# Antibody Fv substitutions against a CopC domain-containing protein

The site on this CopC domain-containing protein from Caulobacterales posed a problem of mixed chemistry. Its strands set small and hydrophobic residues among arginines, while a neighbouring loop carried adjacent acidic side chains. A binder had to accommodate greasy surface and both kinds of charge within one footprint.

Target sequence: MPIKIKTQRTGRAVLMSVGLLCASFAMAQAHTMERAVSIASNAVLQTAPETFTVSYVHPARFGSVQLRTATGETVPIRYQPPANATTTFTIPLPKLAPDSYRLTWRVIAEDGHVMTGNVTFTIARR

Starting Fv: VH: QVQLVQSGAELKKPGSSVKVSCKASGYTFTSSSINWVKQAPGQGLEWIGRIEPYNGNTHYNQDFKDKATLTVDKSTNTAYMELSSLRSEDTAVYYCARISYGDFVDWGQGTLVTVSS VL: DIQMTQSPSTLSASVGDRVTITCKASENIGLFLSWYQQKPGKAPKLLIYGASSLQTGVPSRFSGSGSGTDFTLTISSLQPDDFATYYCGQAFNESLTFGQGTKVEVK

In silico complex, binder last:
């Protein structure tokens, strides 16, 4: 029983503190972590993606999307979103040159809350 | 059928307060926020604020944060708006409305509040 | 706050006319734009949501277009029931705002 008392307790106490913090953040972050994206933020991609997909646990209505380069230049997106609320949005992307990009989007939940998302990603040079 | 039924017209003196009710039926009261809108005589629509019945949280138009107080009673599915320190410019029709995905999809019939000395 | 500016403020029209009302937002609001109709003594009624989608029960002569900052409500052939005041409204952020209204009246 002595090995349970030593250094493992310090590690377990840290894990318990992180666990309690995660539980608190889980309640606060439940709404933000209830989405999934097809391009992870800070991803480095070897080929330019043709689409970006974002999914939510609950239906939302699409509002806006904007794509910018590293220097802040707006890259036009042509997207016809669903008219009715849905859980998944597949946004077509233009042909992207090697660069770093920031994609920002907004959707609105049934109760009227606007939810903003963003990802940054890089298309690698050959 | 969604209905928002508001309390009747009020005639008030300057400096007094008024509490307008909005009784909701035909939907799950806690699933949508209730919004309040002012329309002064011959004027357009002005958003006052909203209340989320689920948690009681409120969001106010800056111009109304010292004028209006929004509350709900979940046991009676009723939203309330109280206007304090009434002045003649508070004379208006006040609407409650249900929001769905950012749209005011259902409106009460309106409550005329008249403030005269 | 996002300012919503409608044009014109008043429009005189006859039955059968094509009516066009514009709404301009002070900043890009994407598709977070709705159109409402209000008749005297009545509450407003939702016509168009998401800039261009027709609310259930609204006649097909009504249509909406636009995105970003510039939006248009069109009545393809004005009917007697369409003499009313029209408002645009935005829900892009926590502070909802309406246009000042456009009164469509008998010429």
């Amino acid at each position: 029983m002595p090995i349970k008392i030593k250094t493992q307790r310090t590690g377990r106490a840290v894990l318990m503190s992180v666990g309690l913090l995660c539980a608190s953040f889980a309640m606060a972050q439940a709404h933000t972590m209830e989405r999934a994206v097809s391009i992870a933020s800070n991803a480095v991609l070897q080929t330019a993606p043709e689409t970006f997909t974002v999914s939510y646990v609950h239906p939302a209505r699409f509002g806006s999307v904007q794509l910018r380069t590293a220097t802040g230049e707006t890259v036009p997106i042509r997207y016809q979103p669903p008219a009715n609320a849905t859980t998944t949005f597949t946004i077509p992307l233009p042909k992207l040159a090697p660069d770093s990009y920031r994609l920002t989007w907004r959707v609105i939940a049934e109760d009227g809350h606007v939810m903003t998302g963003n990802v940054t990603f890089t298309i690698a040079r050959r | 059928q969604v209905q928002l039924v508001q309390s009747g017209a009020e005639l008030k003196k300057p400096g007094s307060s008024v509490k307008v009710s909005c009784k909701a039926s035909g939907y799950t009261f806690t699933s949508s926020s209730i919004n309040w809108v002012k329309q002064a005589p011959g004027q357009g629509l002005e958003w006052i604020g909203r209340i989320e019945p689920y948690n009681g949280n409120t969001h106010y138009n800056q111009d109304f944060k010292d004028k209006a107080t929004l509350t709900v009673d979940k046991s009676t599915n009723t939203a309330y708006m109280e206007l304090s320190s009434l002045r003649s410019e508070d004379t208006a029709v006040y609407y409650c409305a249900r929001i769905s995905y950012g749209d005011f999809v259902d409106w009460g019939q309106g409550t005329l509040v008249t403030v005269s000395s | 706050d996002i300012q919503m500016t409608q044009s014109p403020s008043t429009l005189s029209a006859s039955v059968g006319d094509r009516v066009t009302i514009t709404c301009k937002a002070s900043e890009n609001i994407g598709l977070f734009l709705s159109w409402y109709q209000q008749k005297p003594g009545k509450a407003p009624k939702l016509l168009i949501y998401g800039a261009s989608s027709l609310q259930t029960g609204v006649p097909s002569r009504f249509s909406g277009s636009g995105s970003g900052t510039d939006f248009t409500l069109t009545i393809s052939s004005l009917q007697p029931d369409d003499f009313a005041t029209y408002y645009c409204g935005q829900a892009f952020n926590e502070s909802l705002t309406f246009g000042q209204g456009t009164k469509v009246e008998v010429k």

Every structure and effect reported here was computed, not measured. Each step was made on the template, meaning the best design up to that point. Binder residues carry a VH or VL prefix and are numbered sequentially along each chain, while unprefixed residues belong to the target.

## 1. VH E52R and VH Y101F

With VH E52R in CDR-H2 and VH Y101F in CDR-H3, the Fv was predicted to be a stronger binder than the starting design. VH E52 had hydrogen-bonded to and rested against H113, whereas the arginine formed a salt bridge with D111, a natural pairing beside an acidic loop.

VH F101 kept the tyrosine's packing against A60, R61, A85, I108, A109 and E110, along with its main-chain hydrogen bond to E110, but lost a hydrogen bond involving the backbone with R61. The hydroxyl therefore seemed dispensable, though neither substitution could be credited separately. This variant became the template.

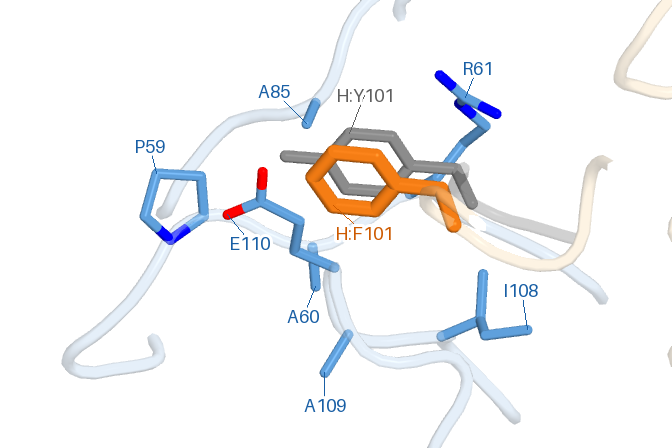
VH Y101F among target A60, R61, A85, I108, A109 and E110, with the old side chain gray, the new one orange and target residues blue. Only one of the repeated predictions is pictured each time, with dashes for its possible hydrogen bonds; some don't hold up in repeat predictions, and the text doesn't count them.

## 2. VH I99P

The VH I99P variant's predicted affinity sank below the template's. Isoleucine and proline alike only grazed E110 and D111, so the contacts offered no explanation. Proline restricts the backbone and may have constrained CDR-H3 unfavorably. The template was unchanged.

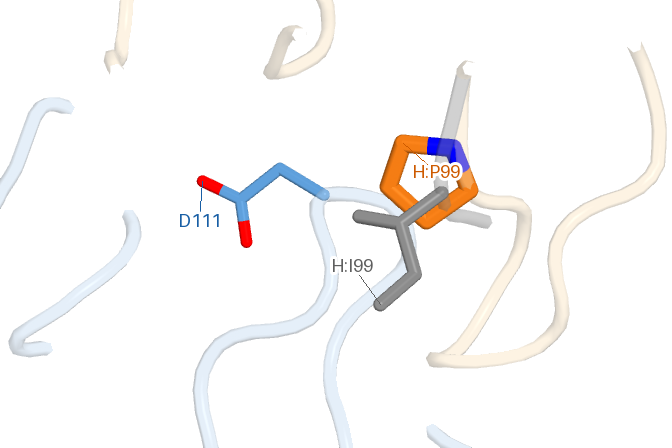
VH I99P near target D111, with the old binder laid onto the new pose.

## 3. VH I99G

Taken alone, VH I99G was expected to bind the target more tightly than the template. The glycine merely brushed E110. Elsewhere, VH R52 gained a hydrogen bond to the D111 backbone, and VL F32 lost contact with V107. Together with the proline result, this suggested that flexibility or extra room at this CDR-H3 position helped neighbouring residues settle. The glycine was carried forward.

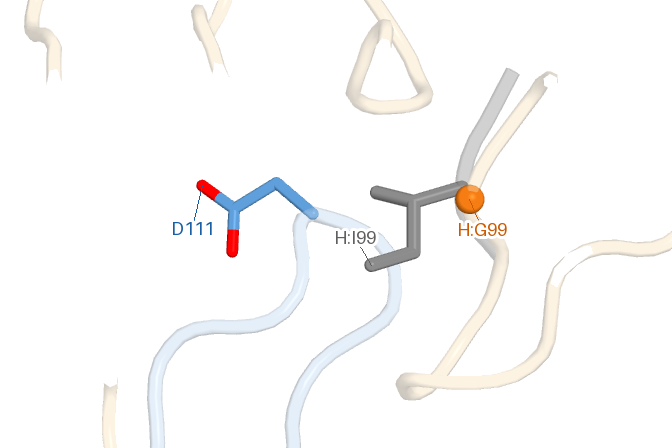
VH I99G near target D111.

## 4. VL L31I and VL E94W

Combining VL L31I in CDR-L1 with VL E94W in CDR-L3 gave a weaker predicted binder. VL L31 had lain against P81 and shared a main-chain hydrogen bond with G63. The isoleucine touched P81 and A83 but lacked that bond. The tryptophan covered I108 and V114, where the glutamate had only skimmed G112 to V114.

The pose shifted, bringing VH S32 and VH R98 into polar contact with E110 and VH S33 against D111. However, VH F101 left I108, VL F32 left G63, and VH R52 lost its bond to the D111 backbone. The new hydrophobic contact apparently did not repay this rearrangement, and both substitutions were dropped.

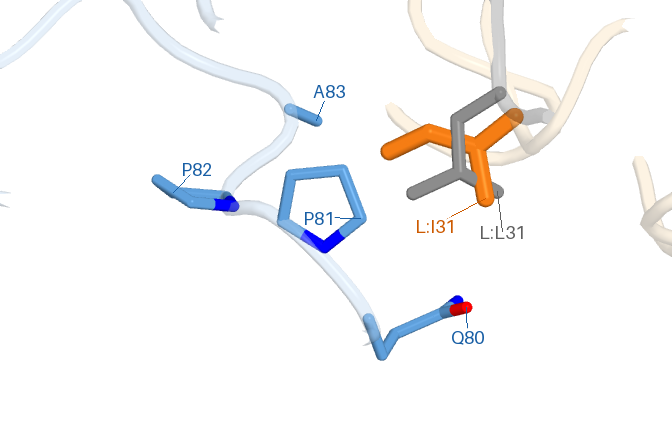
VL L31I beside target Q80, P81, P82 and A83, with the old binder laid onto the new pose.

## 5. VH R50L and VL L31S

With VH R50L in CDR-H2 and VL L31S, computed affinity fell below the template's. Neither new residue held a steady contact. Leucine removed a positive charge that had lightly touched D111, while serine gave up both the P81 packing and the G63 hydrogen bond. Losing that bond was common to this step and the previous one, hinting that it mattered. The template stayed as it was.

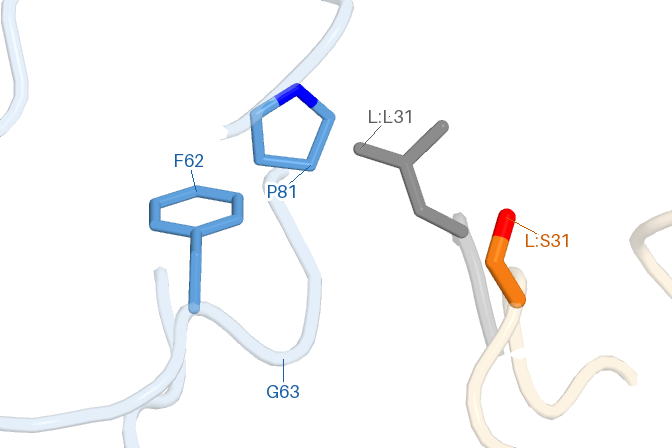
VL L31S near target F62, G63 and P81.

## 6. VH R52D and VL F92I

The variant carrying VH R52D and, in CDR-L3, VL F92I was modelled to bind about as tightly as the template. The aspartate lost all of the arginine's contacts with D111 and H113, including the salt bridge. The isoleucine still leaned on R106 but lacked the phenylalanine's backbone hydrogen bond to it.

Meanwhile, the VL N28 backbone bonded to R106, VL L31 met G63, and VL F32 regained V107. These gains may have offset the losses, and the salt bridge did not appear essential. Neither substitution was kept.

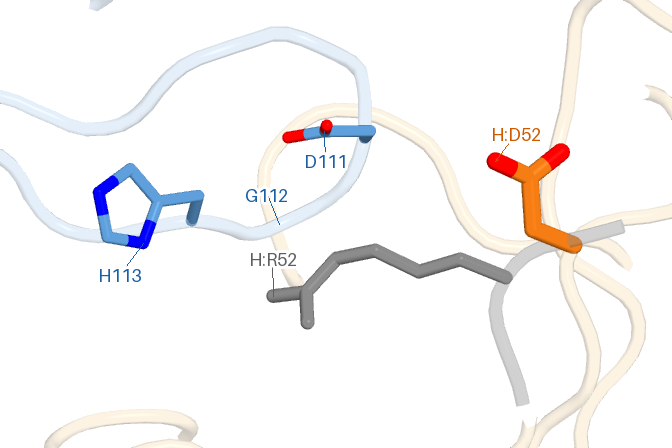
VH R52D beside target D111, G112 and H113.

## 7. VH S33N, VH D103N, VL A91Y and VL F92W

Together, VH S33N in CDR-H1, VH D103N in CDR-H3, and VL A91Y and VL F92W in CDR-L3 made a stronger predicted binder. VH N33 hydrogen-bonded to the backbone of D111, a residue the shorter serine had scarcely reached. VL Y91 lay against I108, which the alanine had only brushed. VL W92 kept the packing and backbone bond at R106 and extended to S64.

VL F32 also regained V107, and VL E94 settled against H113 and V114. On the other side, VH N103 gave up the aspartate's salt bridge with R61, and VL Y49 lost a hydrogen bond to N84. Broader aromatic coverage of the strands plausibly outweighed these losses, although no substitution was isolated. All four entered the template.

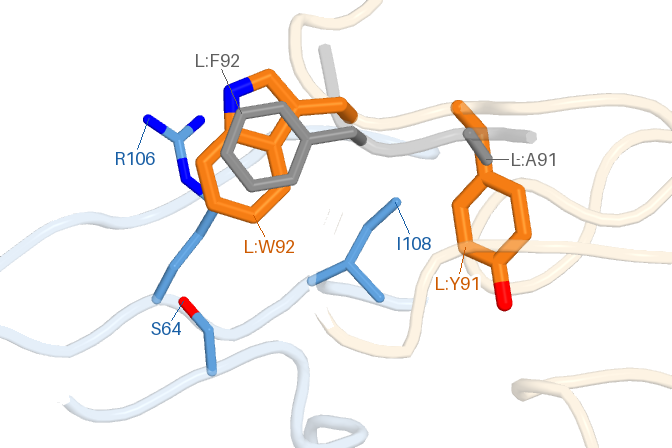
VL F92W and VL A91Y with target S64, R106 and I108.

## 8. VH Y54G and VH F101S

With VH Y54G in CDR-H2 and VH F101S, predicted affinity sank far below the template's. No reliable binding arrangement emerged, so new contacts could not be read. VH Y54 had touched only Q29, whereas VH F101 had spanned the patch from A60 to E110. Replacing that broad ring with a small polar group was the likelier cause. The pair was discarded.

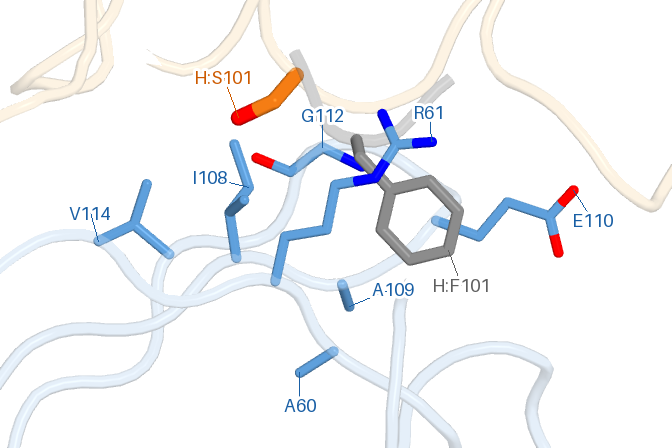
VH F101S with target A60, R61, I108, A109 and E110, the variant laid onto the template's pose.

## 9. VL F32T

On its own, VL F32T in CDR-L1 was expected to bind about as tightly as the template. The ring had covered G63, R106, V107 and I108, but threonine reached only G63. VH F101 also lost I108, and VL E94 lost H113. In possible compensation, VL L31 met F62 and VL Y49 hydrogen-bonded to the A83 backbone. The ring seemed replaceable despite its wide reach, but it stayed in the template.

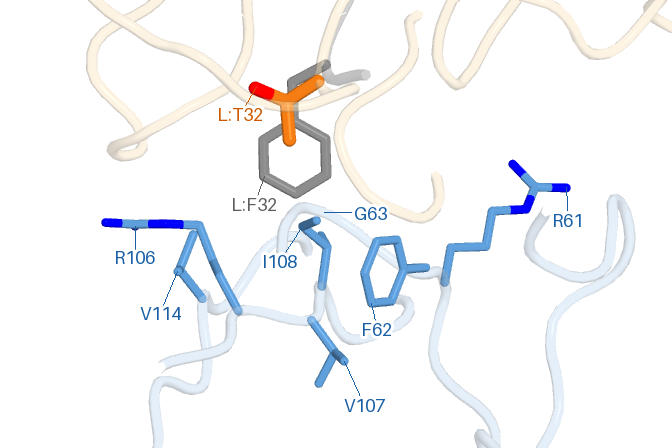
VL F32T with target G63, R106, V107 and I108.

## 10. VH Y54P

The VH Y54P variant was computed to be an equally effective binder. Proline gave up the tyrosine's contact with Q29 and made no lasting one of its own. That contact thus looked peripheral, which pointed further toward VH F101S as the cause in step 8. The tyrosine was retained.

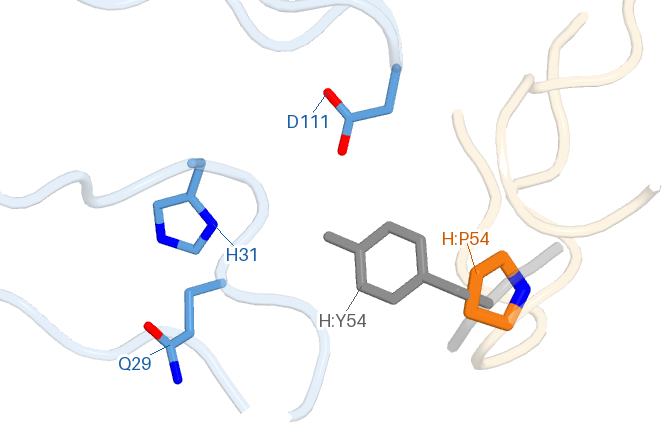
VH Y54P near target Q29, H31 and D111.

## 11. VH S32T, VL F32L, VL N93F and VL E94I

With VH S32T in CDR-H1, VL F32L in CDR-L1, and VL N93F and VL E94I in CDR-L3, expected affinity dropped far below the template's. The model could not place this variant with confidence. VH S32 and VL N93 had only grazed E110 and R106, respectively, but VL E94 had rested on H113 and V114 and hydrogen-bonded to the V114 backbone.

Since threonine had been tolerated at VL 32, losing that ring was unlikely to be the whole explanation. Turning neighbouring polar CDR-L3 residues hydrophobic may have contributed. None of the substitutions was kept.

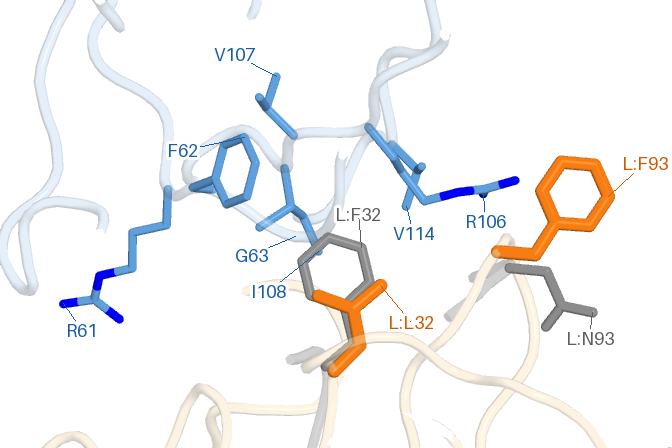
VL F32L and VL N93F with target G63, R106, I108 and V114, the variant laid onto the template's pose.

## 12. VH S31R and VL Y49I

The Fv with VH S31R in CDR-H1 and VL Y49I in the framework was predicted to bind about as tightly as the template. The arginine formed a salt bridge with E110, where serine had skimmed the acidic loop. Isoleucine leaned on R61 as tyrosine had, while VL L31 gained F62 and VL F32 gained V114. These additions brought no clear benefit, perhaps because an exposed charge pair competes with water. The template was unchanged.

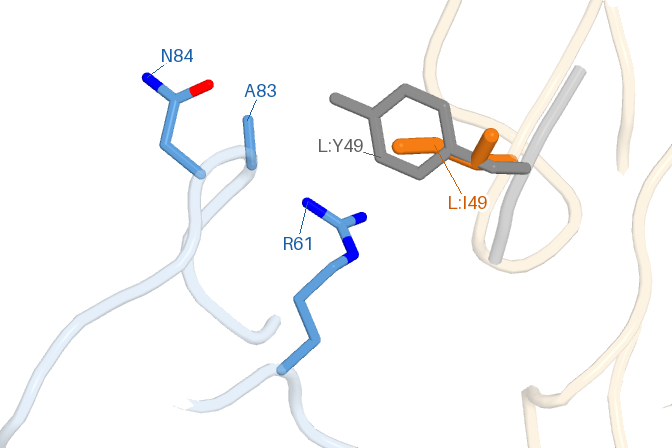
VL Y49I beside target R61, A83 and N84.

## 13. VL L31F and VL Y91D

Pairing VL L31F with VL Y91D gave a far weaker predicted binder, with no dependable pose. Aspartate put a charge where tyrosine had covered the hydrophobic I108, and phenylalanine added bulk where leucine had fitted beside G63 and P81. Either could have disrupted the interface, and both were left out.

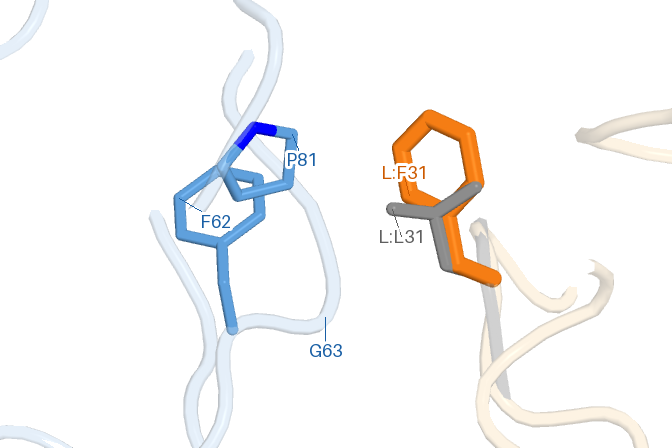
VL L31F near target F62, G63 and P81, the variant laid onto the template's pose.

## 14. VH S32L and VH F101D

With VH S32L and VH F101D, modelled affinity fell far below the template's, and the binding arrangement was left uncertain. Leucine replaced a serine that had lightly touched E110. Aspartate removed the ring from a largely nonpolar patch and would have brought negative charge close to E110. As in step 8, the result was consistent with a need for that ring, and the template was retained.

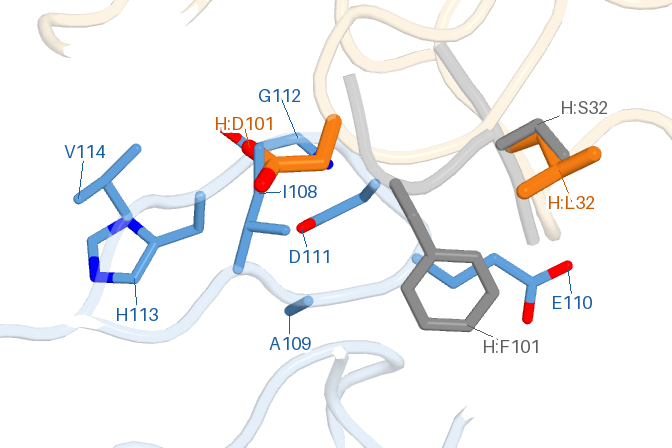
VH F101D and VH S32L near target I108 to V114, the variant laid onto the template's pose.

## The final design

The best design was the one from step 7, with a confidently modelled interface and far stronger predicted binding than the start. It carried VH S33N, VH E52R, VH I99G, VH Y101F, VH D103N, VL A91Y and VL F92W.

Final Fv: VH: QVQLVQSGAELKKPGSSVKVSCKASGYTFTSSNINWVKQAPGQGLEWIGRIRPYNGNTHYNQDFKDKATLTVDKSTNTAYMELSSLRSEDTAVYYCARGSFGNFVDWGQGTLVTVSS VL: DIQMTQSPSTLSASVGDRVTITCKASENIGLFLSWYQQKPGKAPKLLIYGASSLQTGVPSRFSGSGSGTDFTLTISSLQPDDFATYYCGQYWNESLTFGQGTKVEVK

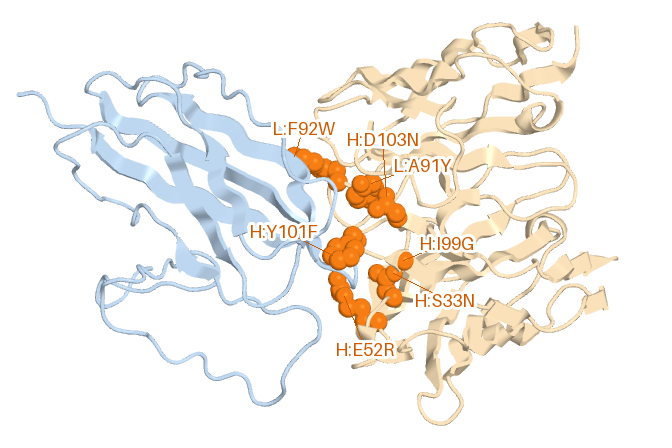
The whole final complex, with the target pale blue, the binder pale orange and side chains that differ from the start as orange spheres.

## What this target wants from a binder

The predictions favored an aromatic ring at VH 101 over A60, R61, A85 and I108 to E110, with glycine nearby at VH 99, the only gain traced to a single substitution. They also favored leucine at VL 31 beside G63 and P81, and, as part of a group, large aromatics at VL 91 and VL 92 against I108, S64 and R106. Polar residues completed the modelled interface, with VH N33 and VH R52 at D111 and VL E94 at the V114 backbone.

Individual salt bridges appeared negotiable, and VH 54, VL 32 and VL 49 each tolerated a smaller residue. The predictions argued against proline at VH 99. With less certainty, because these were never tested singly, they also disfavored small polar or acidic residues at VH 101, aspartate at VL 91, replacing VL L31, and hydrophobic residues at VL 94.